Scientist: This site on a DUF3240 domain-containing protein from an unclassified Helicobacter mixes charged and polar groups with small hydrophobic patches, mostly on helices. How can a nanobody cover the patches while satisfying the polar groups?

Target: MVMLDIHIKSIFKDNIVDLFLEHGYNDFFYIDSQKYASKTLLASDKERVSGRQEFALIKFYVDEVEAQNVAALVLKHFEHAKVYKIECSCVICHFEPKNTN

Starting nanobody: QVQLQESGGGLVQAGGSLRLSCKASGILFRRRNTTWYRQAPGKERELVALIFRNGDIVTVDSVKGRFTISRDNVQNTVYLEMNNLKPEDTAVYYCNAHLAGTGIDYWGQGTQVTVSS

A model of the two together, with the target as the first chain:
């Protein structure tokens, strides 16, 4: 199992969520986040006051093949997104039956 | 019983073309994401091209413009058309069918592609 951490500027958050839903991905975590940045990267009054950029962090906990599929999809559509992969295991998971046809 | 069977590999001169096929039984490609992977000797298996169940396609930069993935839902077959082949394309090519949102996938046995210079 892997955890994918997808970091993207907040302005793209609705677009990336729509992309995932269009491809049948509806089981991921969404977290509002902020990234510390230099003054030259700060573009809004809110960012300039805080010293931070507004980001979204999206997390998938998936097998390796699905992780590669999701990462490939993100790279095609959001070339400035950053995607990190961390190997992990689930200590406690429950599975609900899904329609497979 | 689910089976994926690759075919169409072989020996080809640099600049040549091949079409790989992955035929499935026991599952439907129209309901799965299908990926072509390749593995050269001494290297890790790498993603080459992907077709999502909704028909969206991703191709890696190293083969973009040369390789084309496609799916025939009637024949339940996924293809990889490989043009302008280079010696660095030499590898065993595998197809994978993955059910999105699950850990359920299937692999073919692979087909060898050898590109001579």
């Amino acid at each position: 199992m892997v955890m994918l951490d997808i970091h993207i500027k907040s302005i793209f958050k609705d677009n990336i969520v729509d992309l995932f839903l269009e491809h049948g991905y509806n089981d991921f975590f969404y977290i509002d986040s902020q990234k510390y940045a230099s003054k030259t990267l700060l573009a809004s009054d809110k960012e300039r006051v805080s010293g931070r950029q507004e980001f979204a962090l999206i997390k998938f906990y998936v097998d390796e093949v699905e992780a590669q599929n999701v990462a490939a999809l993100v790279l095609k559509h959001f070339e400035h997104a950053k995607v990190y992969k961390i190997e992990c295991s689930c200590v406690i998971c429950h599975f609900e039956p899904k329609n497979t046809n | 019983q689910v089976q994926l069977q690759e075919s169409g590999g072989g020996l080809v001169q640099a600049g040549g073309s091949l079409r790989l096929s992955c035929k499935a039984s026991g599952i439907l490609f129209r309901r799965r994401n299908t990926t072509w992977y390749r593995q050269a000797p001494g290297k890790e298996r790498e993603l080459v091209a992907l077709i999502f169940r909704n028909g969206d396609i991703v191709t890696v930069d190293s083969v973009k413009g040369r390789f084309t993935i496609s799916r025939d839902n009637v024949q339940n077959t996924v293809y990889l058309e490989m043009n302008n082949l280079k010696p660095e394309d030499t590898a065993v090519y595998y197809c994978n069918a993955h059910l999105a949102g699950t850990g359920i996938d299937y692999w073919g046995q692979g087909t060898q592609v050898t590109v001579s210079s």

Colleague: All structures and binding effects here are computed, not measured. Numbering is sequential along each chain, without an antibody scheme. Substitutions are always in the binder, and each candidate faces the reference, the best design so far.

Scientist: What do tyrosine in place of Thr35, glutamine in place of Asn54, leucine in place of His98 and glycine in place of Ala100 do?

Colleague: Predicted binding becomes much weaker. No reliable pose emerges, and the original hydrogen bonds to the target's Asn69, Glu22 and Asp63 are all at risk.

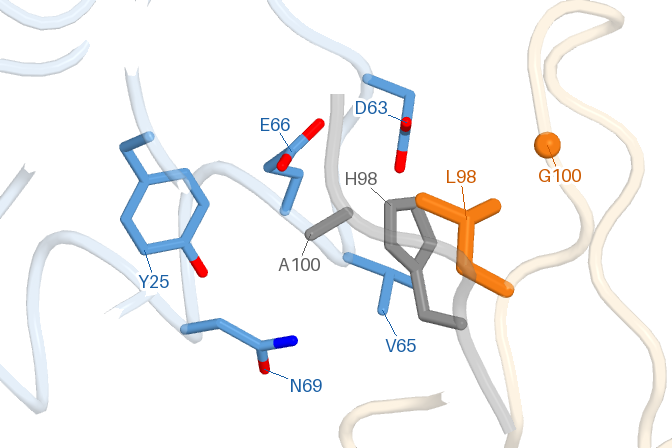
Leu98 and Gly100 overlaid on the reference pose near target Tyr25 and Asp63, with old side chains gray, new ones orange and target residues blue. These views use one predicted model apiece and draw its polar contacts as dashes; the text goes by what most predictions agree on, which may be fewer bonds.

Scientist: Do valine in place of Arg31, arginine in place of Asn33, tyrosine in place of Asn54 and proline in place of Gly103 make a stronger partner?

Colleague: No, a far weaker one is predicted. Arg31 and Asn33 in CDR1 normally hydrogen-bond to the target's Asn101 backbone and Tyr25, but this candidate's placement is too uncertain to identify a cause.

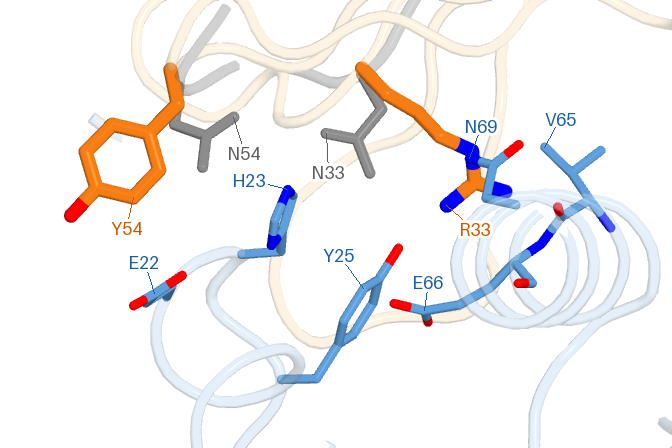
Tyr54 and Arg33 overlaid near target Glu22, His23 and Tyr25.

Scientist: Is binding better or worse with tryptophan in place of both Phe52 and Asp105?

Colleague: Worse, the predictions say, with no dependable pose. Phe52 in CDR2 rests against the target's His23, Tyr25, Asn69 and Leu73, where a larger ring may fit poorly, though either substitution could be responsible.

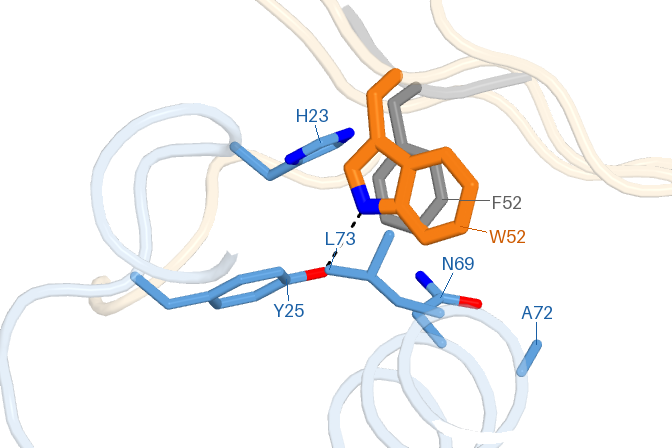
Trp52 near target His23, Tyr25 and Leu73.

Scientist: True or false: tyrosine in place of His98 would outperform the reference.

Colleague: False, it is predicted to underperform badly. His98 in CDR3 hydrogen-bonds to the target's Asp63 and lies against Val65 and Glu66. Tyrosine yields no settled pose, perhaps because it needs more room.

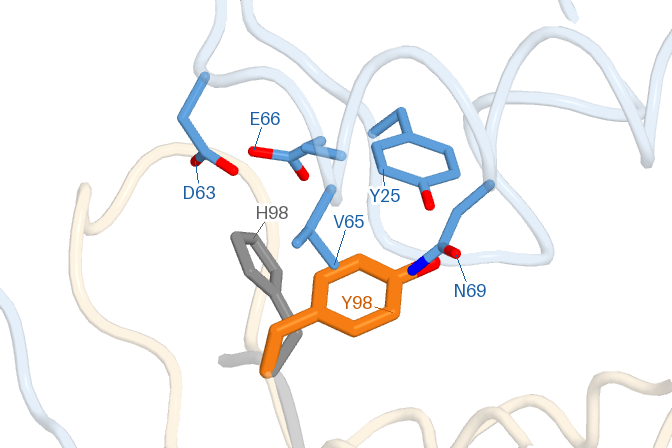
Tyr98 overlaid near target Asp63, Val65 and Glu66.

Scientist: What follows from glutamine in place of Asn33 with tryptophan in place of Phe52?

Colleague: Modelled binding weakens. Trp52 gains a hydrogen bond to the target's Tyr25, but Gln33 loses one. Both the ring's packing and Thr35's hydrogen bond with the target's Asn69 also disappear.

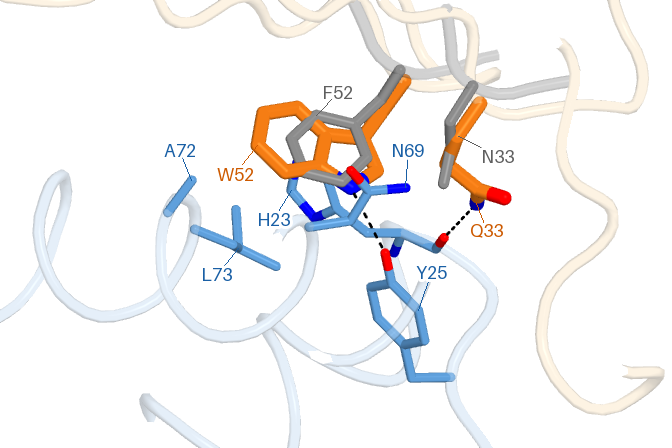
Trp52 and Gln33 near target Tyr25 and Asn69.

Scientist: Do leucine in place of Arg31 and serine in place of Asp56 give a stronger partner?

Colleague: No, a much weaker one in the prediction, with no clear pose. Asp56 hydrogen-bonds to the target's His23 and His77 and forms a salt bridge with Lys76. Neutral serine cannot supply that charge, although Leu31 may contribute.

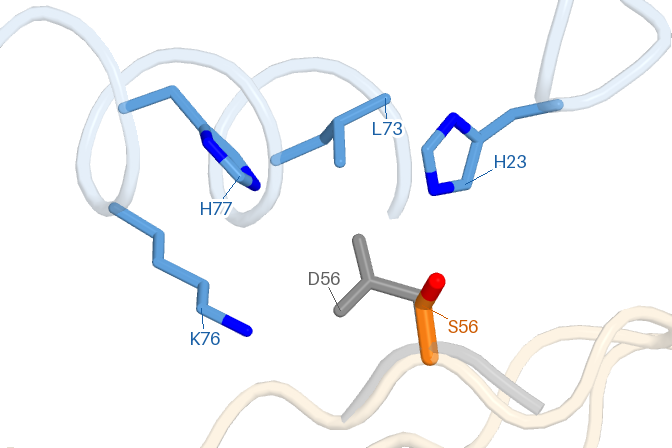
Ser56 overlaid near target His23, Lys76 and His77.

Scientist: Better or worse with glycine in place of Asn33, glutamine in place of Arg53, serine in place of Asn96 and phenylalanine in place of Ala100?

Colleague: Much worse, by prediction. Asn33 and Ala100 both meet the target's Tyr25, and Asn96 touches its Val65. Without a trustworthy pose, the effects cannot be separated.

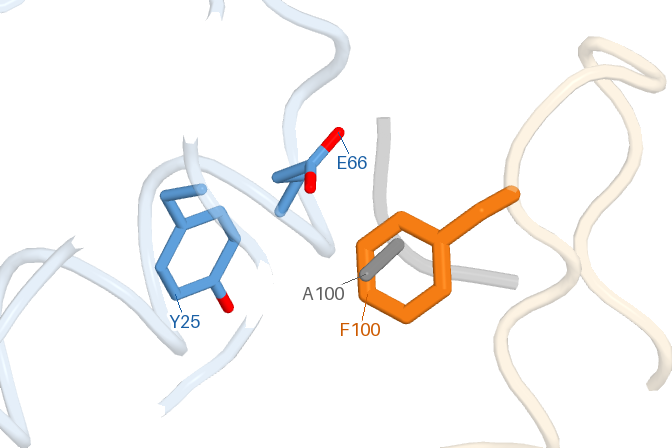
Phe100 overlaid near target Tyr25 and Glu66.

Scientist: True or false: isoleucine in place of Phe52 with histidine in place of Asn96 would beat the reference.

Colleague: False, it is expected to fall far behind, and its placement is unresolved. Branched isoleucine may not replace a flat ring against the target's His23 and Leu73, while histidine adds bulk near its Val65.

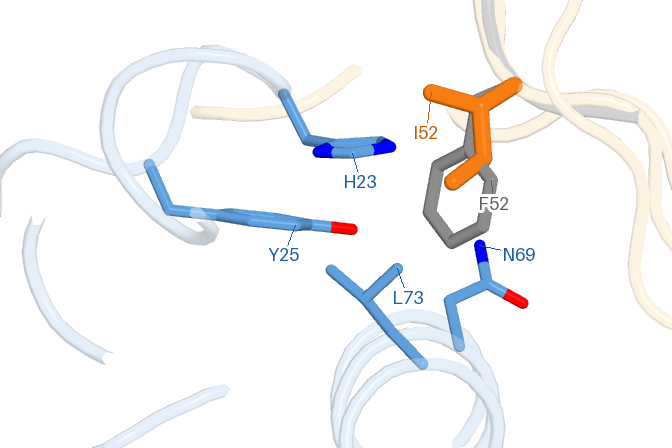
Ile52 overlaid near target His23 and Leu73.

Scientist: What does tryptophan in place of His98 do?

Colleague: Computed binding becomes much weaker, again without a reliable pose. Together with tyrosine, this suggests little room for large rings beside the target's Asp63 and Val65.

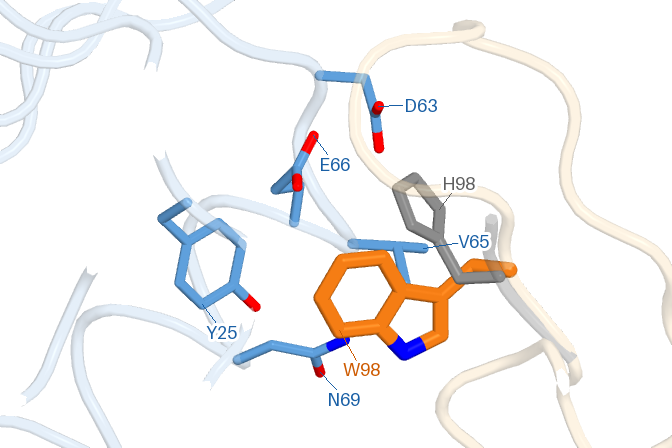
Trp98 overlaid near target Asp63, Val65 and Glu66.

Scientist: Do isoleucine in place of Asn54, leucine in place of Ile57 and tyrosine in place of both Asp56 and Ala100 strengthen the partnership?

Colleague: No, it is predicted to be far weaker, with no convincing pose. Losing the charge facing the target's Lys76 is one plausible cause among several.

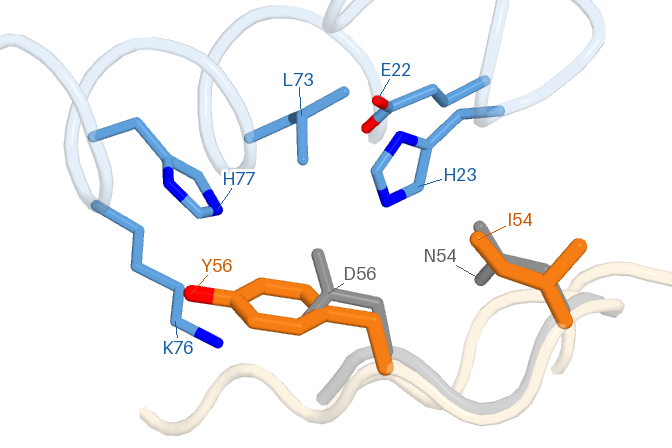
Tyr56 and Ile54 overlaid near target His23 and Lys76.

Scientist: Better or worse with proline in place of Ala100?

Colleague: Better, the prediction says, and this becomes the reference. Alanine packs against the target's Tyr25, whereas proline only grazes Tyr25 and Glu66, so contacts don't explain the gain. Proline restricts the backbone and may hold CDR3 in a useful shape.

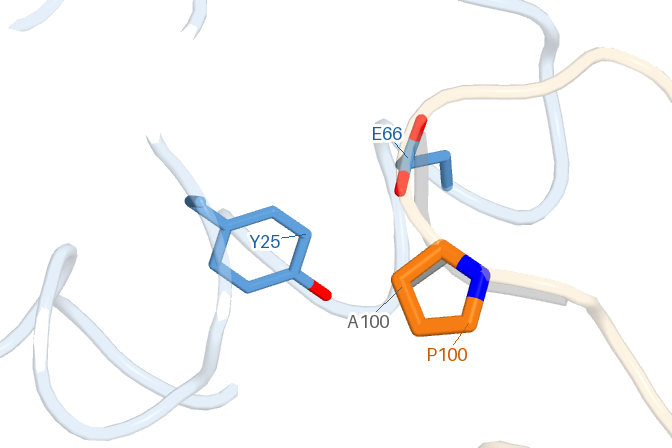
Pro100 near target Tyr25 and Glu66.

Scientist: True or false: asparagine in place of His98 would outperform this reference.

Colleague: False, it is predicted to underperform. Asparagine keeps contact with the target's Val65 but loses the Asp63 hydrogen bond and Glu66 packing, apparently without enough compensation.

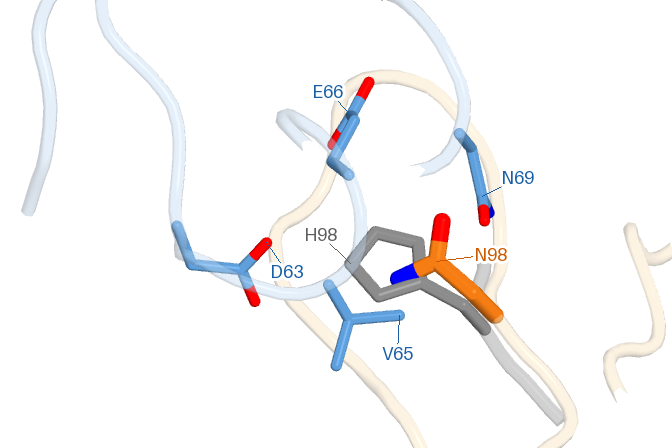
Asn98 near target Asp63, Val65 and Glu66.

Scientist: What comes of isoleucine in place of Thr35 and valine in place of Asn54?

Colleague: Predicted binding weakens. Both still touch the target, but these nonpolar side chains give up hydrogen bonds to its Asn69 and Glu22 backbone. The binder's Asp56 also loses its salt bridge.

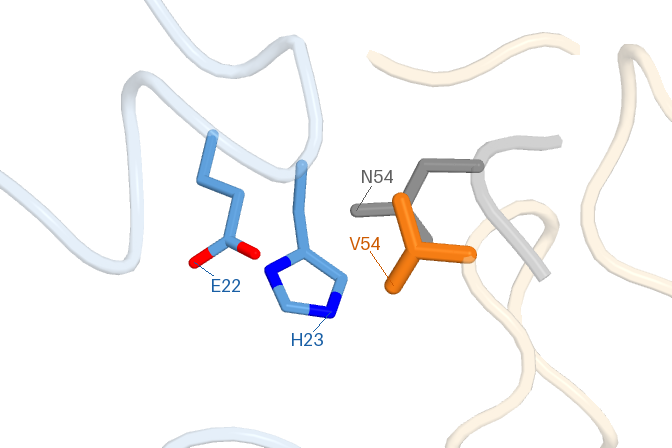
Val54 near target Glu22 and His23.

Scientist: Do tyrosine in place of Arg31 and alanine in place of Ile57 make a stronger partner?

Colleague: No, a much weaker one is expected, and no pose is dependable. Arg31 now only brushes the target's Asn101, and Ile57 bonds to its Lys76 through the backbone, so the contacts offer little explanation.

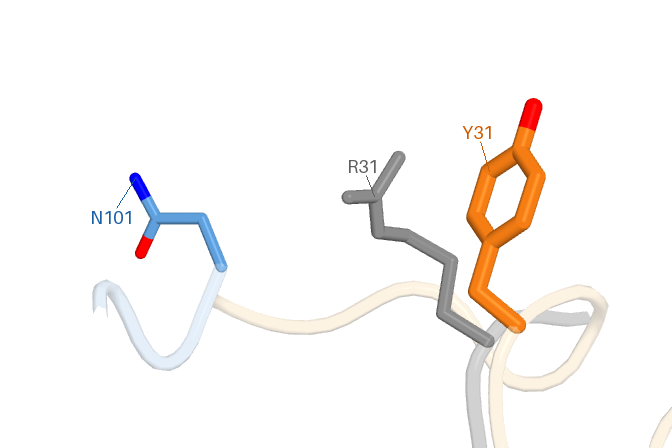
Tyr31 overlaid near target Asn101.

Scientist: Better or worse with asparagine in place of Thr35 and glutamine in place of Asp105?

Colleague: Better, as modelled, and both join Pro100 in the reference. Asn35 keeps the hydrogen bond to the target's Asn69, while neutral Gln105 removes a negative charge near its Asp63, plausibly easing repulsion. Framework residues Tyr37 and Trp107 gain packing against the target's Val65. Neither substitution can take sole credit.

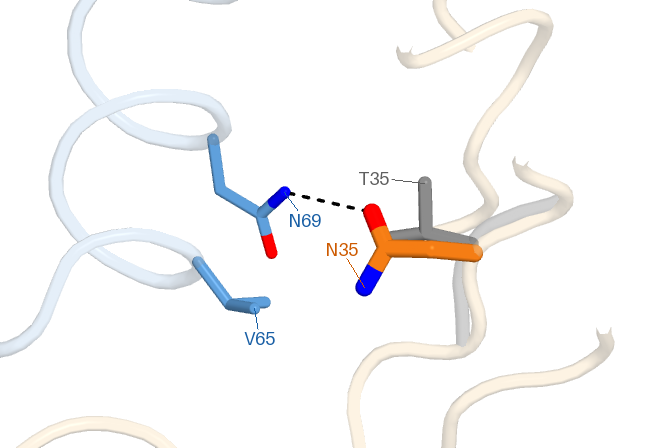
Asn35 near target Val65 and Asn69.

Scientist: True or false: asparagine in place of His98 would outperform this updated reference.

Colleague: False, the two are predicted roughly to tie, so His98 stays. The Asp63 bond is lost again, but the binder's Gly103 backbone gains one to the target's Glu66, amid other shifts. The cost of this substitution seems to depend on its surroundings.

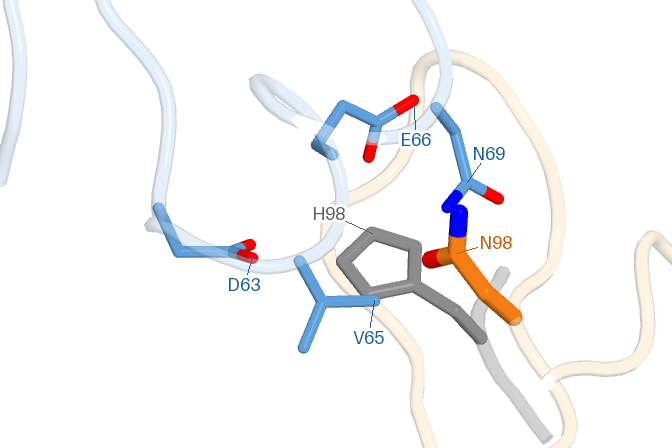
Asn98 near target Asp63, Val65 and Glu66.

Scientist: What do histidine in place of Phe52 and alanine in place of Gly103 do?

Colleague: Computed binding becomes much weaker, with no settled pose. A more polar ring may suit the target's Leu73 poorly, or alanine may restrict a CDR3 turn.

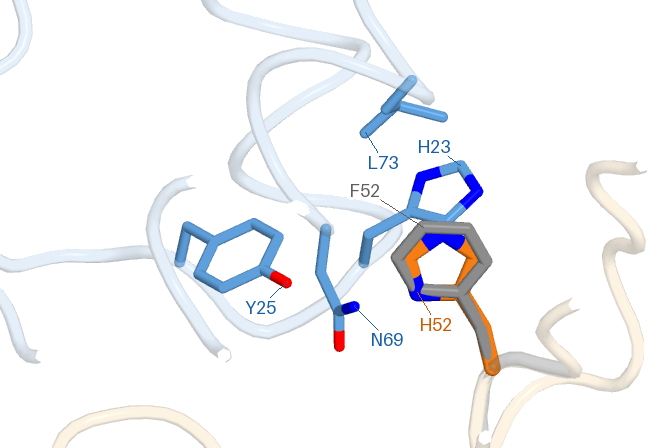
His52 overlaid near target His23 and Leu73.

Scientist: Do tyrosine in place of Arg32, isoleucine in place of Asn54, glutamate in place of Asp56 and asparagine in place of His98 give a stronger partner?

Colleague: Yes, a stronger one is predicted, and all four are kept. Glu56 retains the salt bridge to the target's Lys76 and, perhaps through its longer reach, bonds to both His23 and His77. Ile54 packs against the target's Glu22 and His23, giving up a backbone hydrogen bond, while the binder's Arg53 now bonds to both backbones. Asn98 hydrogen-bonds to the target's Asn69 instead of Asp63, and Tyr32 makes no steady contact. The gain belongs to the combination.

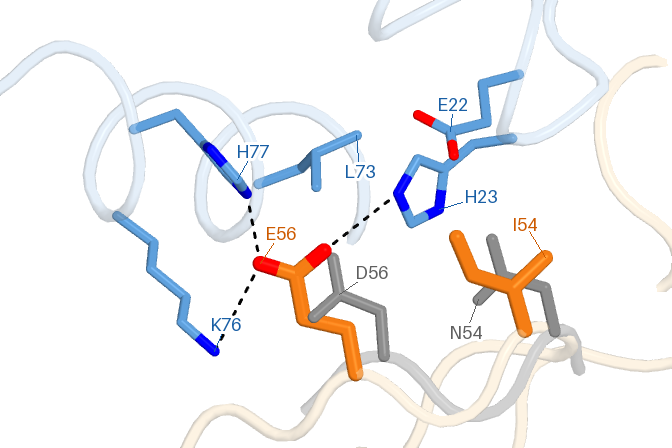
Glu56 and Ile54 near target Glu22, His23, Lys76 and His77.

Scientist: Which design is best overall, and what does this target want?

Colleague: That last candidate, predicted to bind far better than the start, with a confidently modelled interface: QVQLQESGGGLVQAGGSLRLSCKASGILFRRYNTNWYRQAPGKERELVALIFRIGEIVTVDSVKGRFTISRDNVQNTVYLEMNNLKPEDTAVYYCNANLPGTGIQYWGQGTQVTVSS

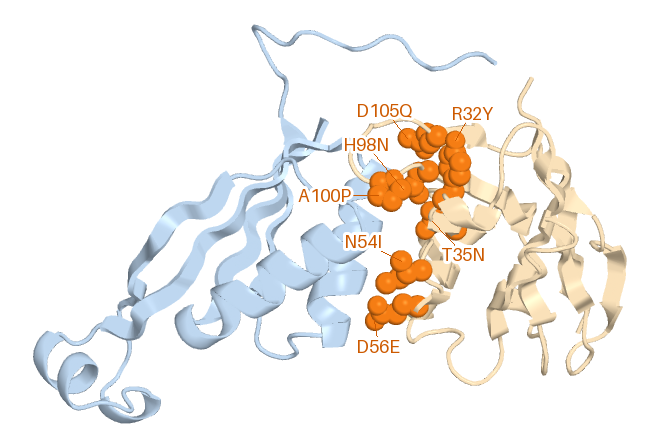
The final complex, with target pale blue, binder pale orange and substituted side chains as orange spheres.

Colleague: The predictions favor phenylalanine at binder position 52, against the target's His23, Asn69 and Leu73, and an acid at 56, facing Lys76 and the two histidines. They favor compact hydrogen-bonding side chains at 33, 35 and 98, serving the target's Tyr25 and Asn69, with proline at 100 and a neutral amide at 105 near its Asp63. Isoleucine suits 54 in the final combination, where Arg53 satisfies the target backbone, while the binder's Tyr37 and Trp107 cover the target's Val65.

The clearest thing to avoid is tyrosine or tryptophan at 98. Replacing Phe52 or removing the charge at 56 also looks unfavorable, though that evidence comes only from combined substitutions.